Side chains at the interface between a minibinder and TusB

A tyrosine on a target helix, met by both helices of our binder, is the landmark of this site. The target is TusB, a sulfurtransferase complex subunit from Vibrio, and the binder is a 66-residue miniprotein. However plausible they look, the structures and binding effects here are computed, not measured.

Target sequence: MLHIVKNSPALAQASAYLMPDDVILLIEDAVYHAIEAKNDQSNKKDPKDPYLYLKQDLEARGLVLDCVDTCQAVDYYDFVLLSEQHQQSMTWE

Starting binder: SYRKRRAAFRAEVIAITKEEVKDPSTSPELKRQLLDIYIAVLAGDPMGELVVDKKDKKVWVIPANQ

The predicted pose of the binder on its target:
């Protein structure tokens, strides 16, 4: 399942339903999660996580550099392709 | 055949969004409006006719209930 998450409270809710093959796309204010991910780099042991970040929302908030080494950004086209790859999606807000 | 019409509309919105987000002549504002409409369509709202106005940088849906 693809989880489209718009903010931090919504991320906490979506995380409770996360299954092994699910993907979380962070959009809008949820992209601020990149700061928390960067701050945890010293404790980061899993090179793979379910989080993807909408590039345009990172750019709008000045967060591109916070994501460059620690998270995966997708643009609008990649988002549409991602949504086609999953039979189900859910939006959390 | 409501379900078939909804699937057809969703497929149309996907195709138009994919084309426009890659088009360098399409404004960033219009690309974002299309993306926001697409997200709403994934959630089951809305359905109808998609209208794209590149000159005024606007996109909206005309509801199907005539």
């Amino acid at each position: 399942m693809l989880h489209i998450v718009k903010n931090s409270p919504a991320l906490a809710q979506a995380s409770a339903y996360l299954m092994p093959d699910d993907v979380i796309l962070l959009i809008e204010d949820a992209v601020y999660h990149a700061i928390e991910a960067k701050n945890d780099q010293s404790n980061k042991k899993d090179p793979k996580d379910p989080y993807l970040y909408l590039k345009q929302d990172l750019e709008a908030r000045g967060l591109v550099l916070d994501c460059v080494d620690t998270c995966q950004a997708v643009d609008y086209y990649d988002f549409v392709l991602l949504s086609e790859q999953h039979q189900q999606s859910m939006t959390w807000e | 055949s409501y379900r078939k019409r909804r699937a057809a509309f969703r497929a149309e919105v996907i195709a138009i969004t994919k084309e426009e987000v890659k088009d360098p002549s399409t404004s960033p504002e219009l690309k974002r409006q299309l993306l926001d409409i697409y997200i709403a369509v994934l959630a089951g709202d809305p359905m109808g006719e998609l209208v794209v106005d590149k000159k005024d940088k606007k996109v909206w849906v005309i509801p199907a209930n005539q």

That tyrosine is Y76, and its helical neighbours on the target include Y77, F79, V80, S83 and E84. The binder faces them with I14, K18, V21 and K22 from its first helix, and K31, R32, L35, Y38 and I39 from its second. Every swap is in the binder, and each mutant is built on and compared with the best design so far, the incumbent.

1. We begin with T17->M, V21->A and L35->M, and the predicted effect is neutral. M17 settles against target V80, which threonine only grazes, and A21 still meets target Y76 and Y77. M35 reaches beyond target Y76 and F79 to I27 and L54, but binder K18 and Y38 lose some packing, perhaps offsetting the gains. The start remains the incumbent.

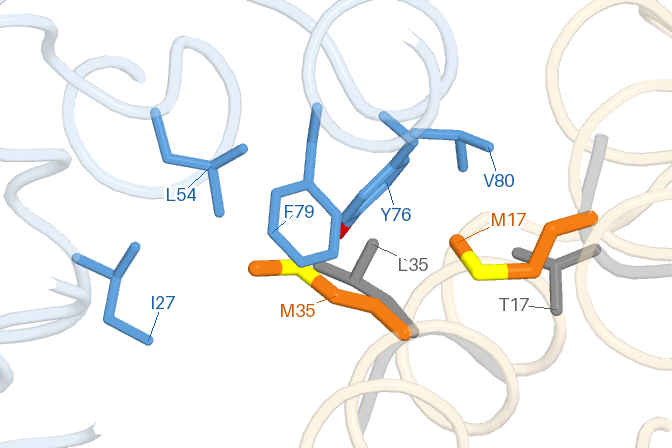
Binder swaps L35->M and T17->M beside target I27, L54, Y76, F79 and V80, with old side chains gray, new ones orange and target residues blue. Here and below, any dashes link polar atoms that lie close in one sampled model; the text goes by what most predictions agree on, which may be fewer bonds.

2. With K18->W, V21->L and L35->W, the mutant ranks far lower. L21 keeps valine's partners, and the tryptophans reach additional hydrophobic residues, but W18 gives up the salt bridge to target E84. The lost charge pair or the added bulk may outweigh the new packing.

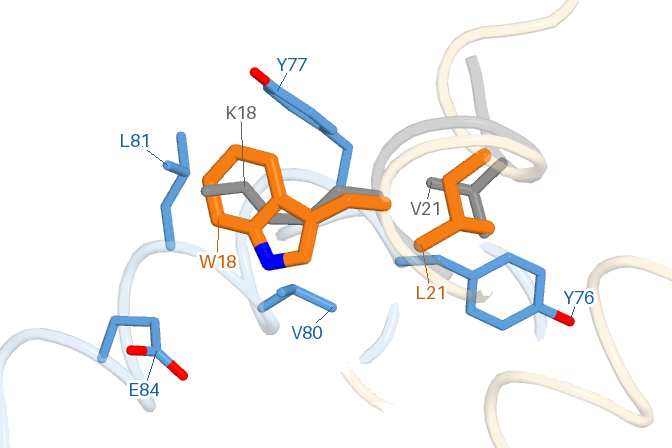
Binder swaps K18->W and V21->L with target Y76, Y77, V80, L81 and E84.

3. Next come V21->A, R32->L and I39->L, whose predicted effect is strongly negative. In the incumbent, R32 pairs with target D57 and I39 rests on target F79. Leucine cannot make that salt bridge, but the mutant has no reliable modelled placement, so the cause stays open.

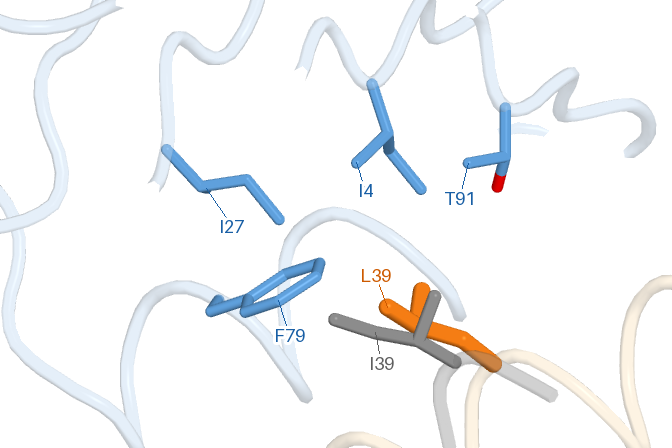
Binder swap I39->L with target I4, I27, F79 and T91.

4. Combining T17->V, K18->G and R32->K ranks far lower, and no convincing complex emerges. Glycine removes the side chain that lies across target Y77 and V80 and pairs with E84. It also tends to loosen helices, making it a reasonable but unproven suspect.

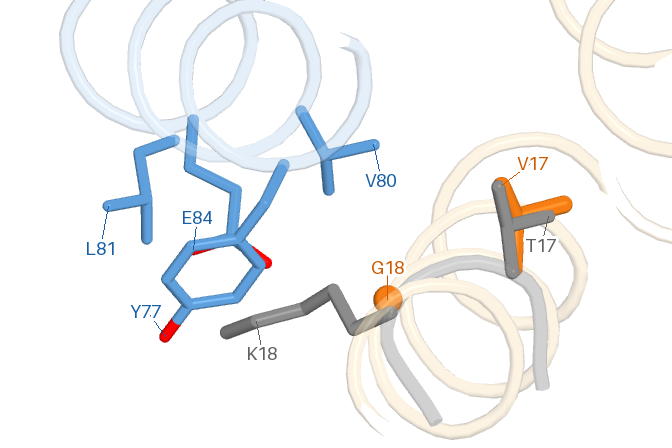
Binder swaps K18->G and T17->V with target Y77, V80, L81 and E84.

5. For L35->I alone, the predicted effect is positive. Both isomers lie against target Y76 and F79, while binder K18 loses its packing on target E84 but keeps the salt bridge. These contacts do not explain the gain; isoleucine's shape may simply fit the aromatic rings better. This mutant becomes the incumbent.

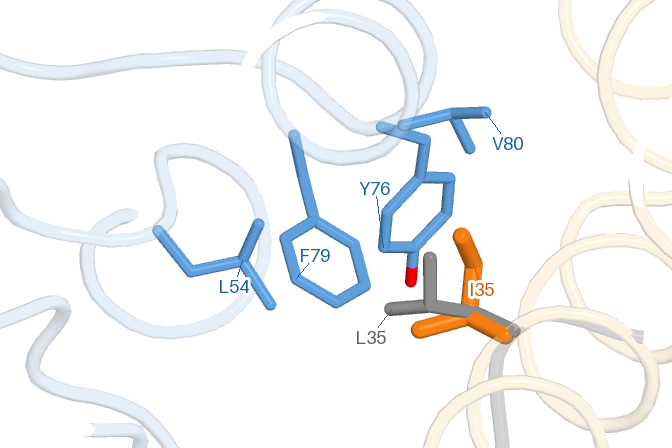
Binder swap L35->I with target L54, Y76, F79 and V80.

6. Now take K18->I, I35->V and Y38->T, which together rank lower. I18 retains target Y77 and V80 but cannot pair with E84, and V35 offers the same partners a smaller side chain. T38 still touches target F79 but loses V80 and S83, hydrogen bond included. Any of these could contribute.

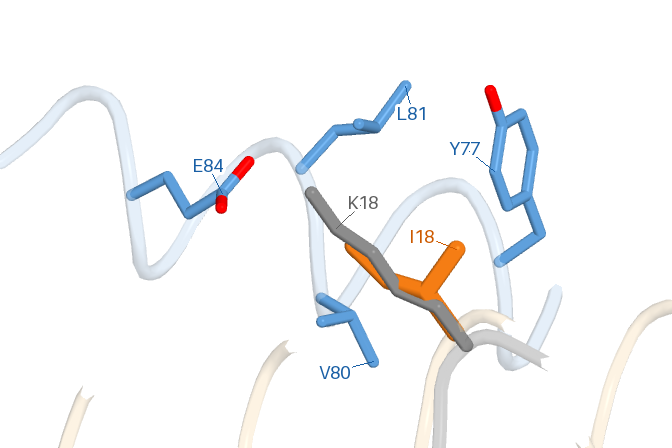
Binder swap K18->I with target Y77, V80, L81 and E84.

7. The predicted effect of I14->R, K18->R and I39->P is negative. Both arginines form salt bridges with target E84, yet position 18 no longer lies on target Y77 and V80. P39 adds contact with target I4, while binder Y38 loses target F79 and its hydrogen bond to S83. Proline may distort the helix, and the extra charge pairing apparently does not compensate.

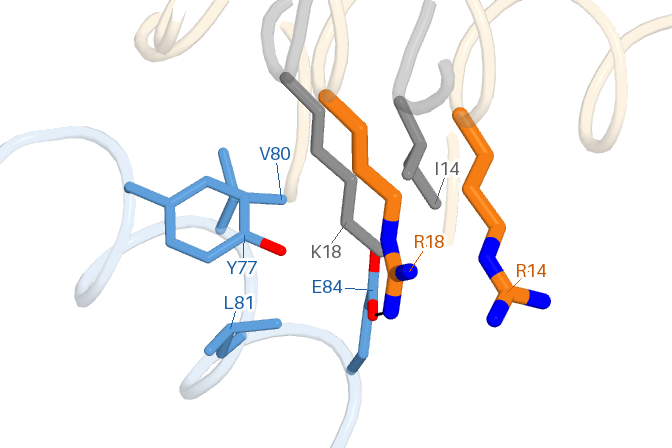
Binder swaps K18->R and I14->R with target Y77, V80, L81 and E84.

8. A mutant carrying V21->A, I39->Y and L42->Y ranks far lower. Beforehand, I39 sits on target F79 and L42 only skims the surface. Two tyrosines might crowd that region, but without a trustworthy arrangement of the chains we can only speculate.

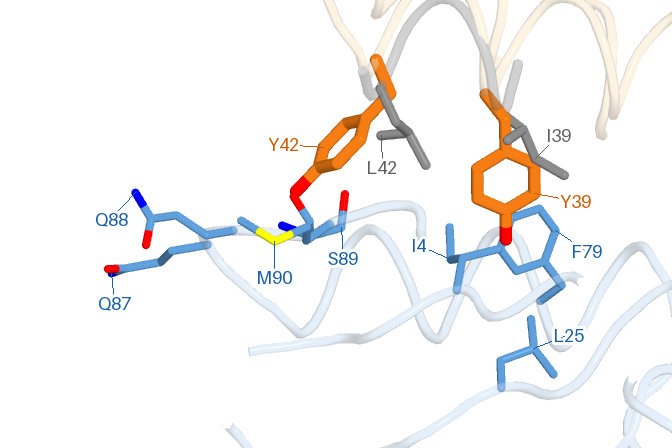
Binder swaps L42->Y and I39->Y, overlaid on the earlier design's pose, with target residues including I4, F79 and S89.

9. Here K18->I and I35->V return with Y38 left intact, and the predicted effect is negative. Both positions keep their packing partners, but the salt bridge to target E84 disappears. So this pair is costly even without Y38->T, whether through the missing charge, the smaller valine or both.

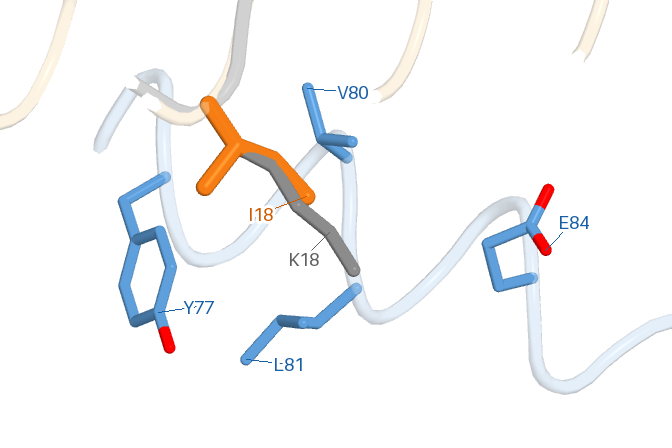
Binder swap K18->I beside target Y77, V80, L81 and E84.

10. The single swap I35->Q ranks far lower. Glutamine makes a backbone hydrogen bond with target Y76 but leaves F79. Nearby, binder K31 loses target Y76, and binder R32 loses its salt bridge to target D57. A polar amide seems a poor substitute for hydrocarbon against these aromatic rings.

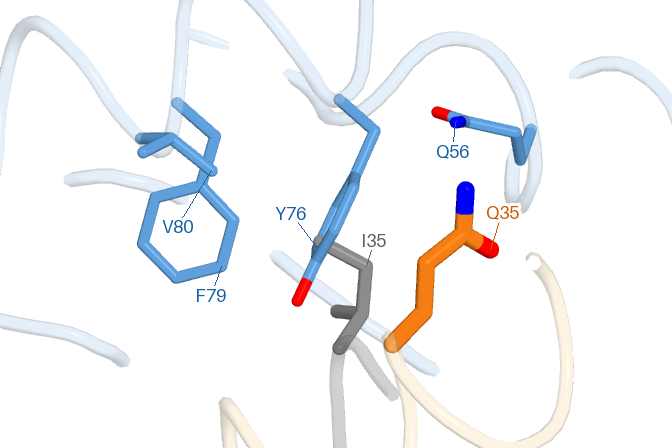
Binder swap I35->Q with target Q56, Y76, F79 and V80.

11. Pairing R32->A with Y38->F leaves the rank essentially unchanged. A32 forfeits the salt bridge to target D57 and hardly reaches Y76. F38 loses the hydrogen bond to target S83 but still covers F79, V80 and S83. Neither polar interaction looks essential here, though we keep the incumbent.

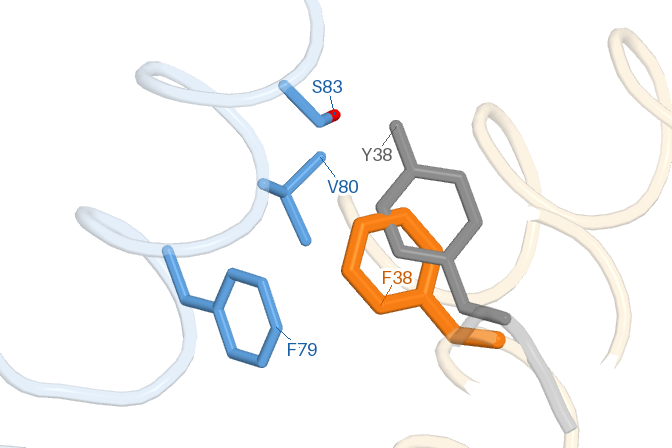
Binder swap Y38->F with target F79, V80 and S83.

12. With K22->F and L42->S, the predicted effect is neutral. F22 extends from target Y77 to V80, and S42 moves against target S89 and M90, making a main-chain hydrogen bond with T91. Binder K18 and Y38 surrender some contacts, which may cancel the benefit. Neither swap is kept.

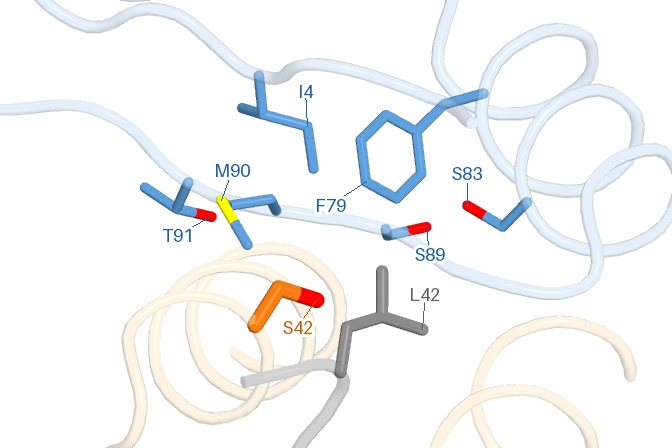
Binder swap L42->S with target I4, F79, S83, S89, M90 and T91.

13. Then we have K18->V and R32->N, with a strongly negative predicted effect. The original side chains pair with target E84 and D57, respectively, and both replacements are shorter and uncharged. Losing both bridges may be too much, although the modelled complex is too uncertain to tell.

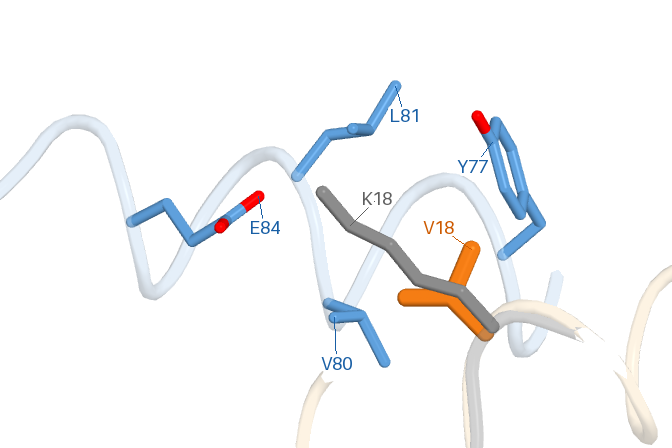
Binder swap K18->V, overlaid on the earlier design's pose, with target Y77, V80, L81 and E84.

14. The combination K18->I, I35->V and L42->H ranks far lower. Position 18 again loses its salt bridge to target E84, which now engages binder H42, Y38 and R10. Since the drop exceeds that of mutant 9, histidine appears harmful in this background, perhaps by pulling the interface into a less favorable arrangement.

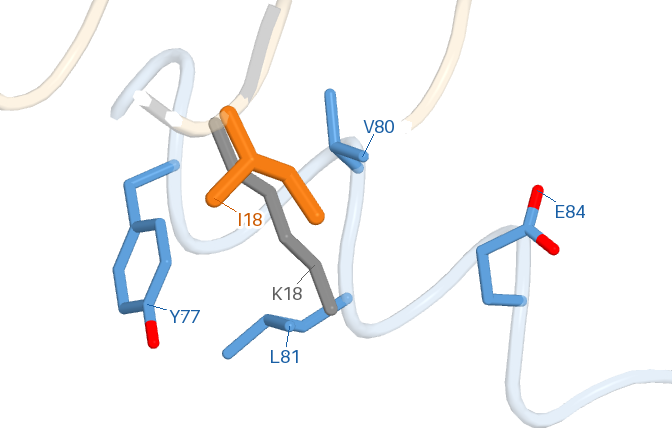
Binder swap K18->I near target Y77, V80, L81 and E84.

15. For I14->H, V21->T and K22->I, the predicted effect is strongly negative. H14 gains target Y77, V80 and L81 and hydrogen-bonds to E84. However, positions 21 and 22 come away from the target's tyrosines, and binder K18 loses target V80 and its salt bridge. The first helix may be gaining at one end at the other's expense.

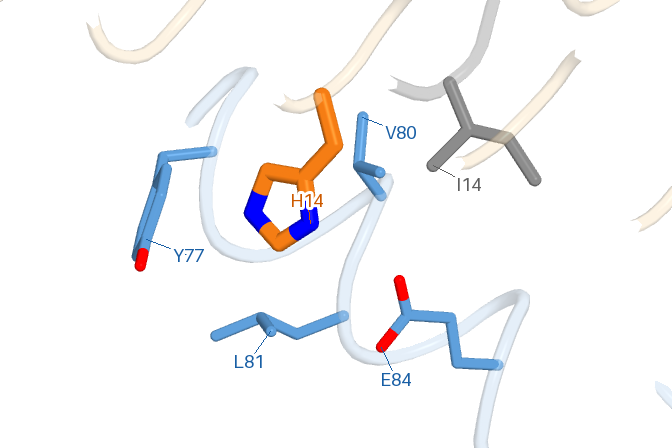
Binder swap I14->H with target Y77, V80, L81 and E84.

16. Now take E29->D, D56->R and V59->A, which together rank higher. They lie in the binder's second helix, a loop and a strand, respectively, and none holds a lasting contact with the target before or after. Contacts therefore offer no explanation, though folding or overall charge might. All three swaps pass into the incumbent.

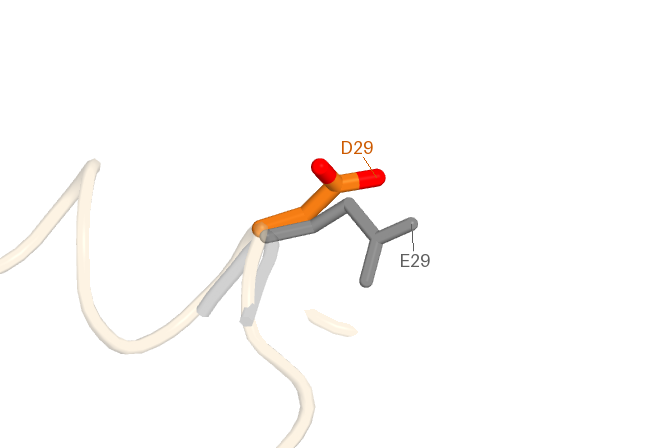
Binder swap E29->D, with no target residue near enough to draw.

17. Next come D29->S and A43->R, whose predicted effect is positive. Position 29 stays out of steady contact. Where A43 only brushes target T91, R43 lies against it and forms a salt bridge with target E93, despite the nearby positive charge of target K6. That reach plausibly helps, but the swaps are not tested separately. Both carry forward.

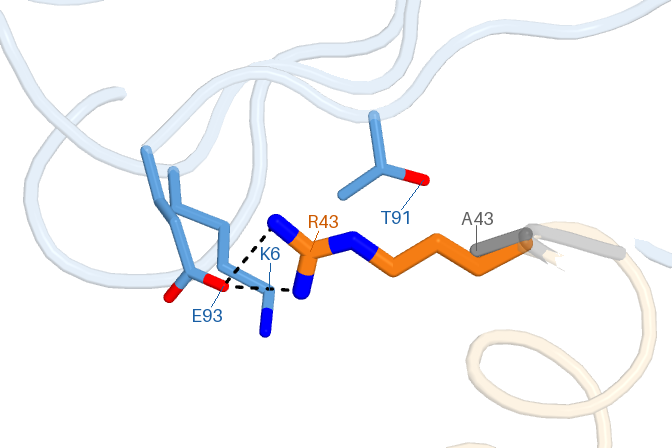
Binder swap A43->R with target K6, T91 and E93.

18. With I14->L, T17->I and I35->Y, the mutant ranks far lower. In the incumbent, I14 meets target E84, T17 grazes target V80, and I35 sits against target Y76 and F79. Tyrosine may be too bulky at 35, but no dependable complex is available to separate the three swaps.

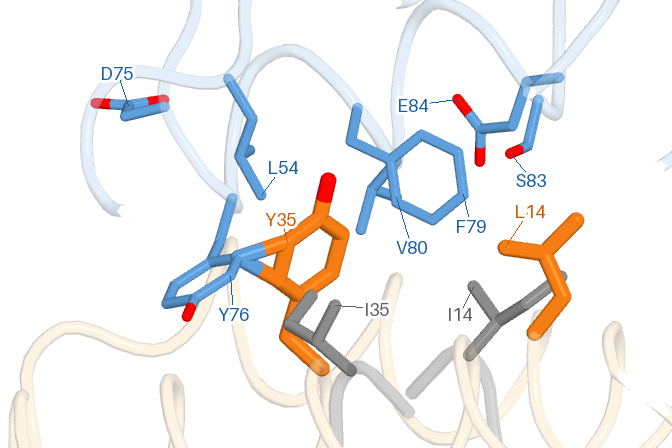
Binder swaps I35->Y and I14->L with target residues including Y76, F79, V80 and E84.

The overall best is mutant 17, which ranks far higher than the start and has a confidently predicted interface. Relative to the start, it carries E29->S, L35->I, A43->R, D56->R and V59->A.

Final binder: SYRKRRAAFRAEVIAITKEEVKDPSTSPSLKRQLIDIYIAVLRGDPMGELVVDKKRKKAWVIPANQ

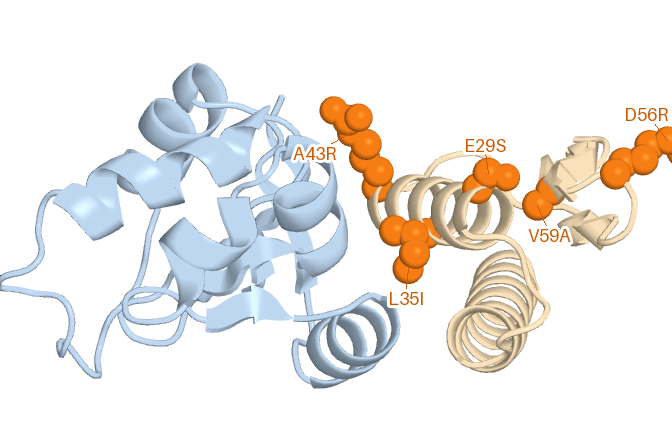
The final complex, with the target pale blue, the binder pale orange and side chains that differ from the start as orange spheres.

So what does TusB want from a binder? The predictions favor moderately sized hydrophobic side chains over target Y76, Y77 and F79, supplied here by binder V21, I35 and I39. The evidence is clearest at 35, where isoleucine ranks above leucine and far above glutamine. At binder position 38, an aromatic ring covers target F79, V80 and S83, and its hydroxyl appears optional.

Around that core, the favored designs keep binder K18, which combines packing on target Y77 and V80 with a salt bridge to E84. The best also has binder R43 reaching target E93, along with swaps away from the interface whose roles remain unexplained. Binder R32 pairs with target E28 and D57, but seems more dispensable.

The predictions argue against glutamine at 35 and, less certainly because the swaps come in groups, against replacing K18, putting proline at 39, or placing bulky rings at 35, 39 or 42. They give little reward for new contacts that come at the expense of existing ones.